The chemical problem at this site is to satisfy two kinds of surface at once. The target, a short chain dehydrogenase from Pseudomonas, offers a strand whose backbone needs hydrogen-bond partners and, beside it, a largely nonpolar patch of helix and loop bordered by charges. Our candidate is a minibinder of 71 residues. Every structure here is a model, and every verdict on binding is a prediction computed from the modelled interface rather than a measurement.

The target sequence is: MIGLTKSAALEYAARNIRVNAVCPGLIWMPMVDSMVAAGQGGAMEGMVKSIPMGRHGKPEEIADAVLWLSSSTSSYVTGQSISVDGGFIMR

The starting binder is: MEIRIIEKSDGTVIIKFKSKNKETINILGLSVGKVVIKKIMKPEILKAILKKFSENFKNYRFIFEYIPSPQ

Predicted starting complex, target first:
């Protein structure tokens, strides 16, 4: 995936088409609450403990990154793989 | 303007944004994790993307595609 992103970004750069990747971490969902209610909260807590920021991400936090990379405020950003994961991949 | 969401058979989602003066391609890569969690997260993330784009643009088209084989 990262290699594909860089190859595509290089190919399209002369046409002013930017290519980036957004890599989400663990995202909070209504089903997470159902797992806690069903006695599976220990497994979810274990996964959250692996996240340096100490919480799940929100779907909106992923969407904001995608919107940013689609907007002119990221006009010089291409060929990047951006992890939106609360620091998970750094550990 | 046009937002094209392409889901590939390997689970990769490509989001092409095209407007009058620019085009961008964003690849939604689901990172390492259990397959069940990835399947549950993807619809919520796609819904949030659609909502954000609809809140920021008034005249847009969404096009959804599924590519069933590696291409």
């Amino acid at each position: 995936m990262i290699g594909l992103t860089k190859s595509a970004a290089l190919e399209y750069a002369a046409r002013n088409i930017r290519v980036n990747a957004v890599c989400p971490g663990l995202i909070w969902m209504p089903m997470v609450d159902s797992m806690v209610a069903a006695g599976q909260g220990g497994a979810m807590e274990g996964m959250v403990k692996s996240i340096p920021m100490g919480r799940h991400g929100k779907p909106e936090e992923i969407a904001d990154a995608v919107l940013w990379l689609s907007s002119s405020t990221s006009s010089y950003v291409t060929g990047q793989s951006i992890s939106v994961d609360g620091g998970f991949i750094m550990r | 303007m046009e937002i094209r969401i392409i889901e590939k058979s390997d689970g990769t989602v490509i989001i092409k944004f095209k407007s009058k003066n620019k085009e961008t391609i964003n690849i939604l890569g689901l990172s390492v994790g259990k397959v069940v969690i990835k399947k549950i997260m993807k619809p919520e993330i796609l819904k949030a993307i659609l909502k954000k784009f609809s809140e920021n643009f008034k005249n847009y088209r969404f096009i959804f595609e599924y590519i069933p084989s590696p291409q």

At the outset, the binder's third strand pairs with the target's strand from Arg18 to Val22. The binder's helix covers the target's loop around Met29 and its helix from Pro59 to Ser70. Each design makes replacements in the incumbent, the best binder so far, and is compared with it.

We begin with Ile25 to Met, Ile27 to Glu and Phe53 to Asp, a combination predicted to be severely damaging. The isoleucines pack along the target's strand, and Phe53 lies against target Val66, Leu67 and Ser70. The variant has no reliable pose, plausibly because two carboxylates now face mostly nonpolar surfaces.

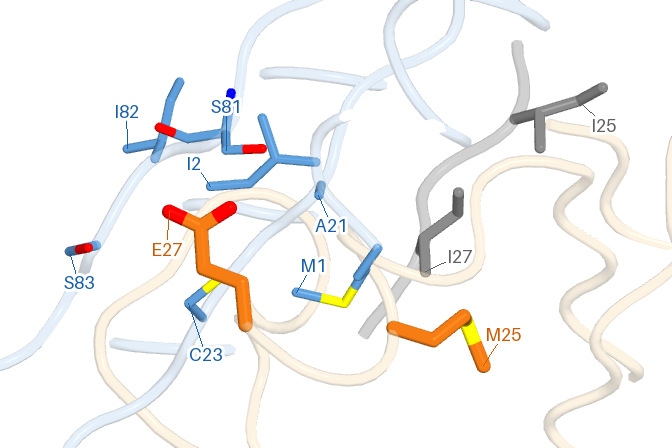
Ile27 to Glu and Ile25 to Met, laid onto the earlier pose near target Met1, Ala21 and Cys23, with old side chains gray, new ones orange and target residues blue. Each close-up shows one of several predicted models, with close polar atoms joined by dashes; the description keeps to bonds found in a majority of the models.

Ile27 to Pro with Leu30 to Met is predicted to be tolerated. Proline lacks the amide hydrogen used in strand pairing, and position 27 loses its hold on target Asn20 and Val22. The binder sits differently, with residue 30 moving from target Pro24 to Ser70. It ranks about the same, and the incumbent stays.

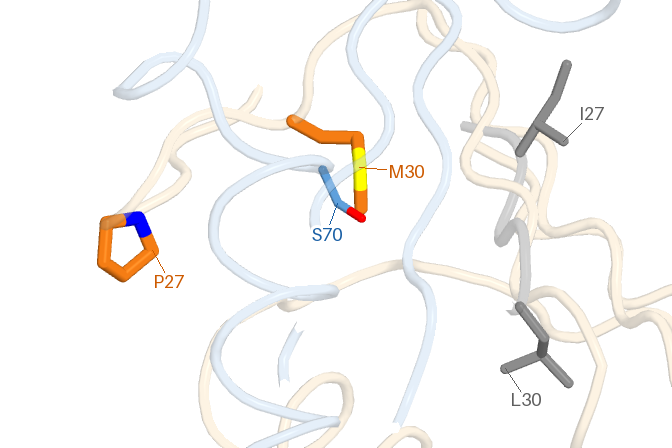
Ile27 to Pro and Leu30 to Met, with the old binder laid onto the new pose beside target Ser70.

For Asn26 to Gln, Lys52 to Tyr and Phe53 to His, the prediction is heavily damaging. In the incumbent, Asn26 hydrogen-bonds to target Ser70 and Lys52 forms a salt bridge with target Asp64. Removing that charge while making the ring at 53 more polar may explain why no dependable pose emerges.

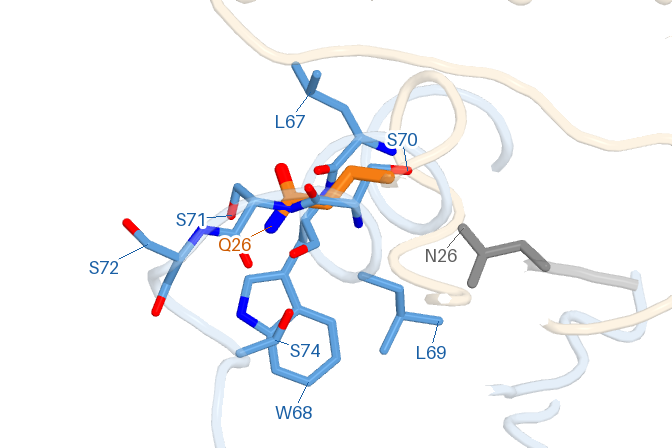
Asn26 to Gln, laid onto the earlier pose near target Leu69, Ser70 and Ser71.

Ile25 to Leu and Lys52 to Pro are together predicted to be damaging. In a different pose, residue 25 no longer engages the target's strand. Pro52 touches target Ala63 but cannot make the salt bridge, and it may also distort the binder's helix.

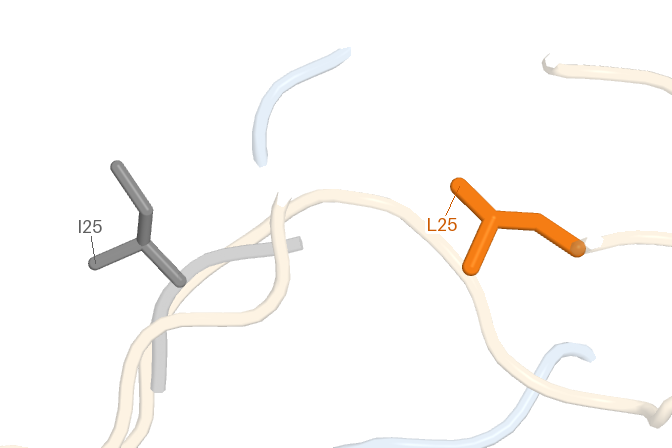
Ile25 to Leu, with the old binder laid onto the new pose and no target residue near enough to draw.

Next come Ile15 to Ser, Leu28 to Ile and Met41 to Val, predicted to be strongly damaging. Ile15 only grazes target Val66, Leu28 meets target Pro24, and Met41 reaches target Leu26, Ile27 and Met29. Valine may be too short for that reach, and serine may weaken the binder's core, but there is no trustworthy pose to check.

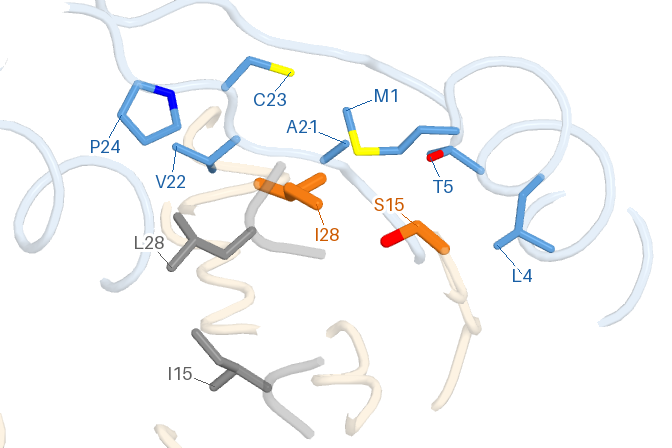
Leu28 to Ile and Ile15 to Ser, laid onto the earlier pose near target Val22, Cys23 and Pro24.

Glu44 to Ile with Phe57 to Tyr is predicted to be advantageous. The glutamate sat against target Met29, Pro30 and Pro59, poor company for a charge. Isoleucine packs against target Ile27, Met29 and Pro59, while Tyr57 merely brushes target Leu67, where phenylalanine packed, and Ser71. The nonpolar match at 44 is the likelier explanation, though it is not tested alone. Both replacements enter the incumbent.

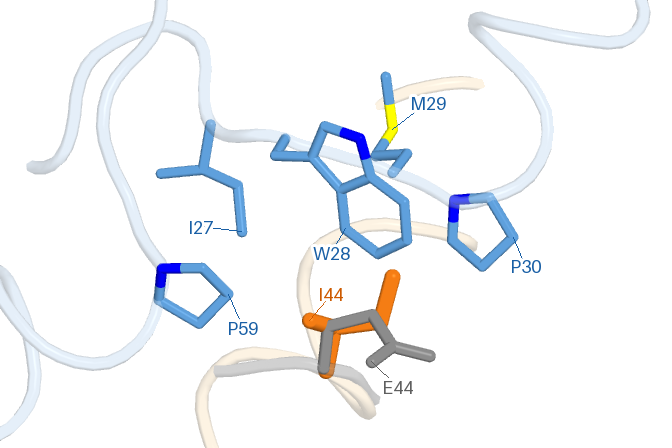
Glu44 to Ile beside target Ile27, Met29, Pro30 and Pro59.

Now take Met41 to Lys, Ala48 to Val and Phe53 to Leu, a design predicted to be damaging. Lys41 gains a hydrogen bond to the backbone of target Gly25 but loses target Ile27. Val48 adds target Glu60 to its contact with Pro59, while Leu53 keeps only target Leu67. The lost packing seems to outweigh the additions.

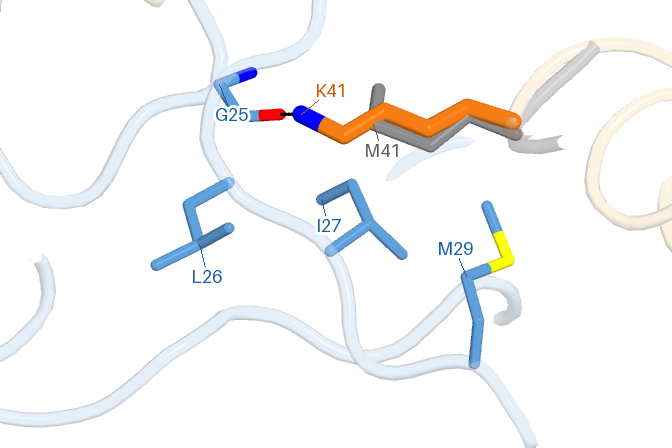
Met41 to Lys beside target Gly25, Leu26, Ile27 and Met29.

Ile25 to His, Ile40 to Ser and Met41 to Thr are predicted to be damaging as a group. His25 leaves the target's strand, Ser40 loses target Met29 and Met31, and Thr41 retains only target Met29. Small polar side chains probably cover this methionine-rich loop poorly.

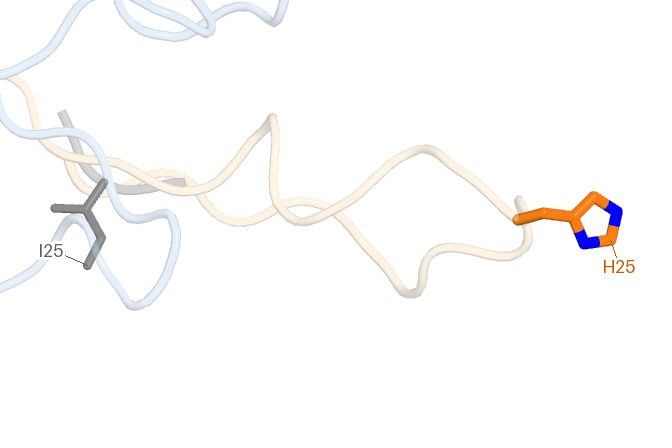
Ile25 to His, with the old binder laid onto the new pose and no target residue within drawing range.

With Lys22 to Gly, Leu28 to Ile and Leu30 to Ile, the predicted effect is advantageous. Residue 22 gives up a marginal contact, and the pose shifts. Both leucines lay against target Pro24; now Ile28 packs against target Val66, Leu69 and Ser70, and Ile30 against target Pro24 and Val66. The strand pairing slides too, bringing binder Ile27 opposite target Arg18. Beta-branched residues favor strands and may suit this register, although Ile28 also appeared in a losing combination, so context matters. This design becomes the incumbent.

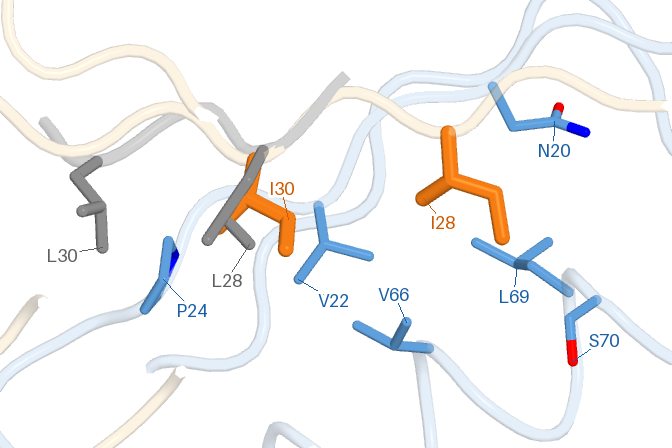
Leu28 to Ile and Leu30 to Ile near target Pro24, Val66, Leu69 and Ser70, with the old binder laid onto the new pose.

The pairing of Ser31 to Val with Ile44 to Tyr is predicted to be damaging. Val31 keeps serine's contacts with target Met1 and Val22 and adds Cys23. Tyr44, however, loses target Ile27 and Pro59, suggesting that a large ring fits less well between them.

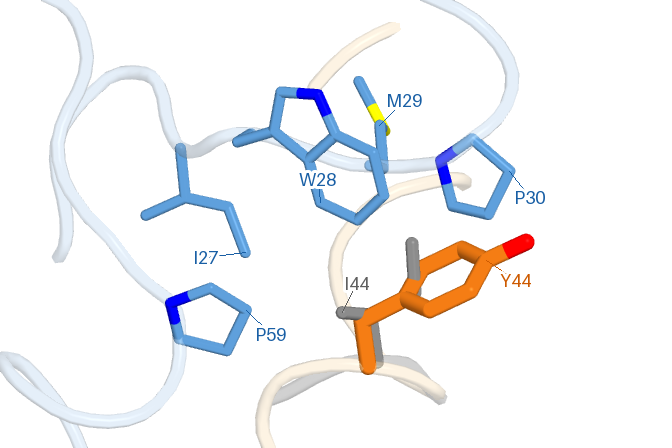
Ile44 to Tyr among target Ile27, Met29, Pro30 and Pro59.

Gly22 to Lys, Asn26 to Pro and Gly29 to Ile make a design predicted to be advantageous. Ile29 preserves glycine's backbone bonds to target Asn20 and Val22 and adds packing against target Met1 and Ala21, apparently filling vacant space. The restored Lys22 hydrogen-bonds to the backbone of target Ser70. Pro26 trades contacts with target Arg18 and Leu69 for Ser70, while binder Thr24 picks up target Asn16 and Arg18. The credit cannot be divided, and all three are carried forward.

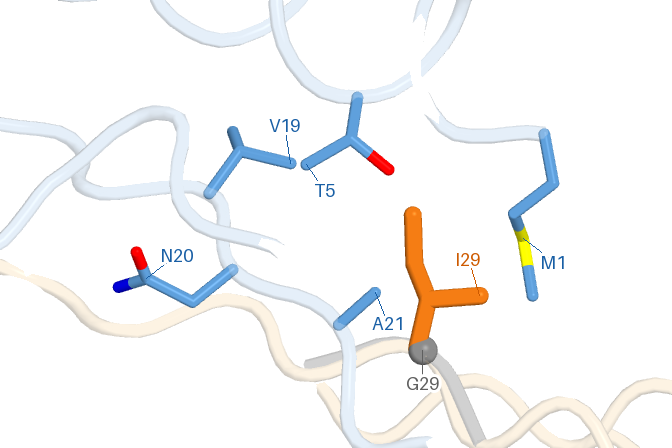
Gly29 to Ile beside target Met1, Val19, Asn20 and Ala21.

Ile28 to Leu, Ile29 to Ala and Ile30 to Gln are predicted to be severely damaging. These isoleucines pack from both faces of the binder's strand, 29 against target Met1 and Ala21, and its neighbors against target Val66. No convincing pose remains, perhaps because packing and strand preference decline together.

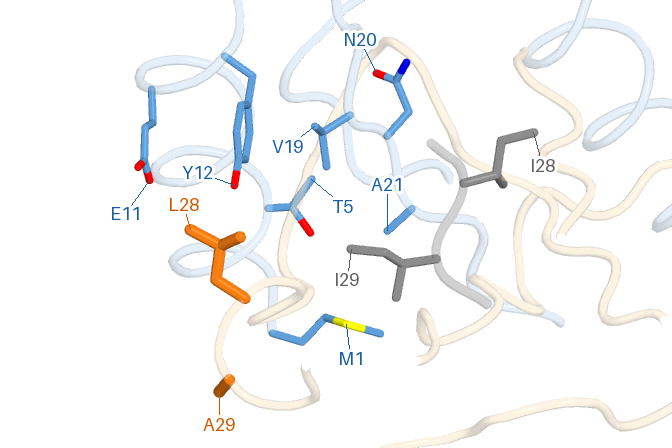
Ile29 to Ala and Ile28 to Leu, laid onto the earlier pose near target Met1, Val19 and Ala21.

For Ile29 to Gly, Ile30 to Leu and Ile44 to Ser, the predicted result is strongly damaging. Gly29 keeps its backbone bonds but loses the side-chain packing. Leu30 exchanges target Val66 for Val22, and Ser44 holds only target Pro59. Backbone pairing seems unable to compensate for the lost nonpolar contact.

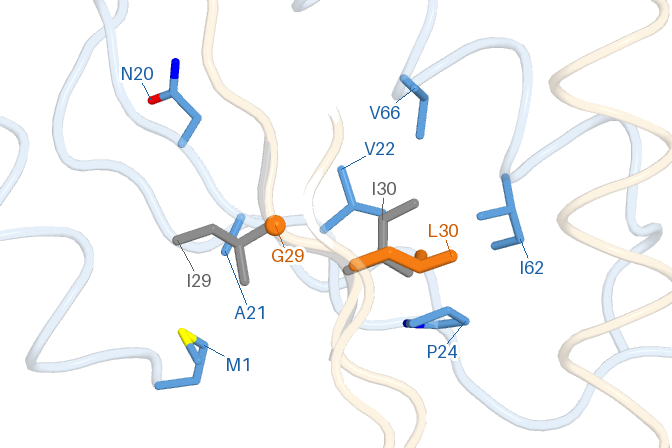
Ile29 to Gly and Ile30 to Leu near target Met1, Ala21, Pro24 and Val66.

Consider Phe17 to Asn, Ile25 to Leu and Ile37 to Asn, predicted to be heavily damaging. Residue 17 loses target Ser70, and Asn37 keeps target Met29 but loses Met47. Leu25 drops the backbone bonds to target Asn16 and Arg18, and binder Thr24 lets go of the same pair. This end of the strand appears to peel away.

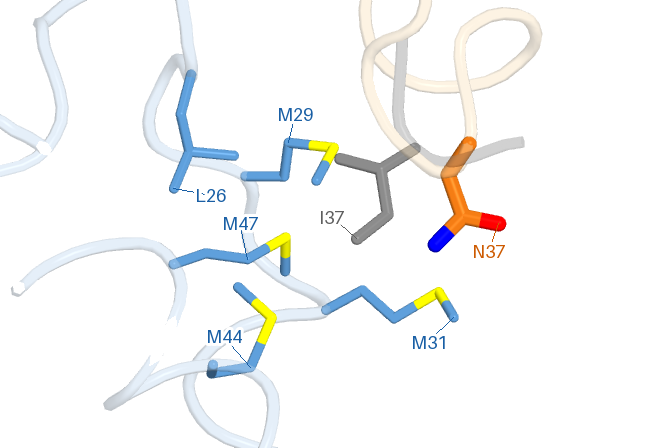
Ile37 to Asn near target Met29, Met31 and Met47.

Ile29 to Trp, Phe53 to Lys and Tyr57 to Arg are predicted to be severely damaging, and yield no reliable pose. Tryptophan may overfill the space by target Met1 and Ala21. The other replacements put charges where rings covered target Leu67, and remove the hydroxyl of Tyr57, which by now hydrogen-bonds to target Ser70.

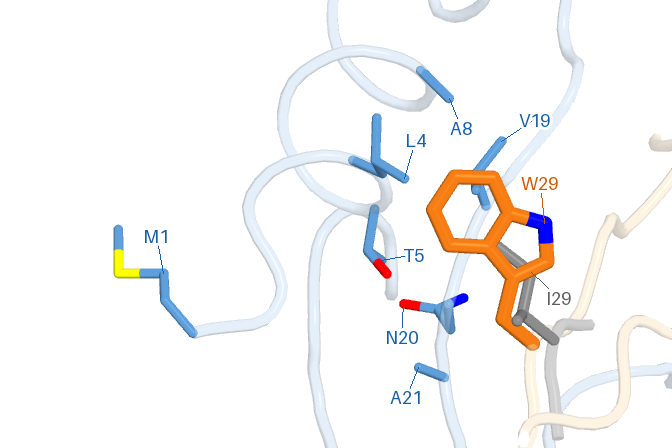
Ile29 to Trp near target Met1, Thr5, Val19 and Ala21.

A design with Phe17 to Lys, Thr24 to Met and Ser31 to Asn is predicted to be damaging. Lys17 adds a hydrogen bond to the backbone of target Ser70, though binder Tyr57 stops packing there. Met24 gains target Ile17 but loses the hydrogen bond to target Arg18, and Asn31 keeps serine's contacts. These mixed changes do not clearly explain the decline.

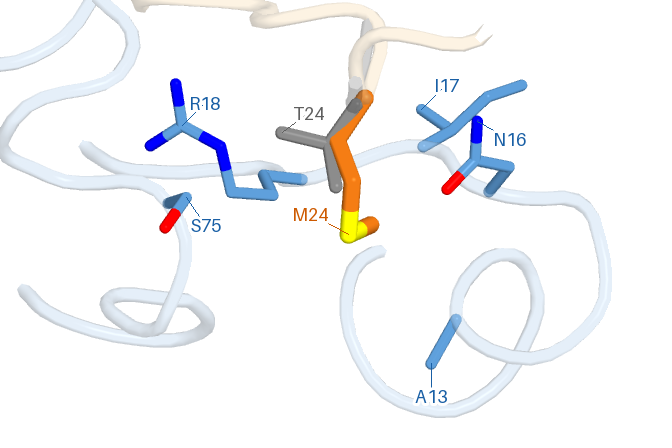
Thr24 to Met beside target Asn16, Ile17 and Arg18.

Ile30 to Lys, Ile37 to Met and Ile45 to Leu carry a strongly damaging prediction. Leu45 retains target Pro24, Ile27 and Ile62 and adds Pro59, but Met37 loses target Met47. Lys30 abandons target Pro24 and Val66 for Val22 and Cys23, and the shifted pose costs binder Thr24 its contacts. A charge at 30 may be displacing the strand.

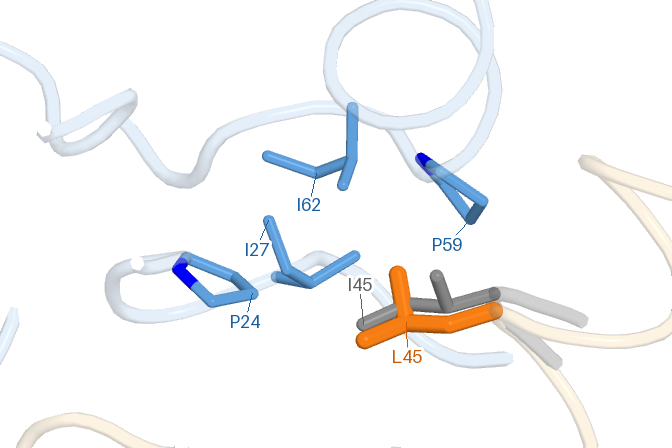
Ile45 to Leu among target Pro24, Ile27, Pro59 and Ile62.

Ile15 to Val, Pro26 to Gly and Lys38 to Ile are predicted to be heavily damaging, with no dependable pose. Pro26 rests against target Ser70, whereas Ile15 and Lys38 only skim target Val66 and Pro24. Such modest contacts explain little; added flexibility or a disturbed binder fold may be responsible.

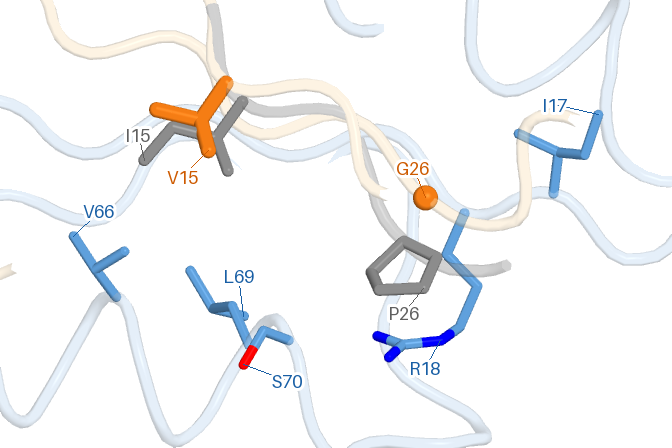
Pro26 to Gly and Ile15 to Val, laid onto the earlier pose near target Arg18, Val66 and Ser70.

The best design overall is therefore the incumbent combining Asn26 to Pro, Leu28 to Ile, Gly29 to Ile, Leu30 to Ile, Glu44 to Ile and Phe57 to Tyr. It is predicted to be far better than the start, with a confidently modelled interface.

Its sequence is: MEIRIIEKSDGTVIIKFKSKNKETIPIIIISVGKVVIKKIMKPIILKAILKKFSENYKNYRFIFEYIPSPQ

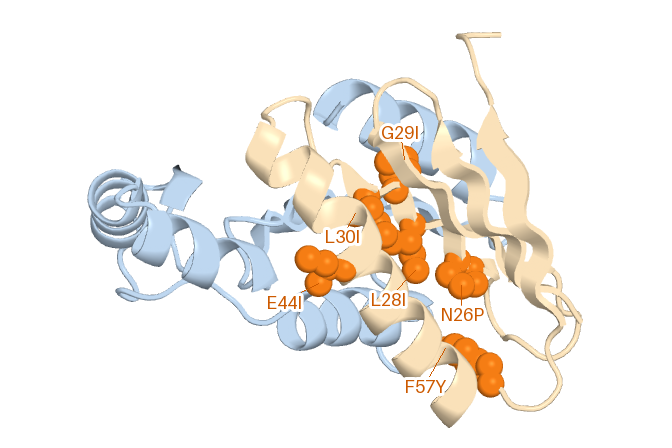
The final complex, with the target pale blue, the binder pale orange and side chains that differ from the start as orange spheres.

So what does this target want? Since replacements always came in groups, the lessons for single positions are inferences. The predictions favor a strand paired with target Asn16 through Val22, carrying isoleucine at binder positions 25 and 27 through 30. One face covers target Met1, Ile17, Val19 and Ala21, and the other covers target Pro24, Val66 and Leu69.

On the binder's helix, they favor aliphatic side chains at 37, 40, 44, 45 and 49, with a long methionine at 41, against the target's nonpolar loop and adjoining helices. Aromatic rings at binder positions 53 and 57 suit target Leu67 and Ser70. Polar contacts sit at the margins, where binder Lys52 meets target Asp64, binder Thr24 meets target Arg18, and binder Lys22 and Tyr57 meet target Ser70.

The predictions disfavor charged or small polar residues on the nonpolar patches, large rings at binder positions 29 and 44, and an empty position 29. Even leucine is a doubtful substitute for isoleucine along the pairing strand, where shape appears to matter alongside hydrophobicity.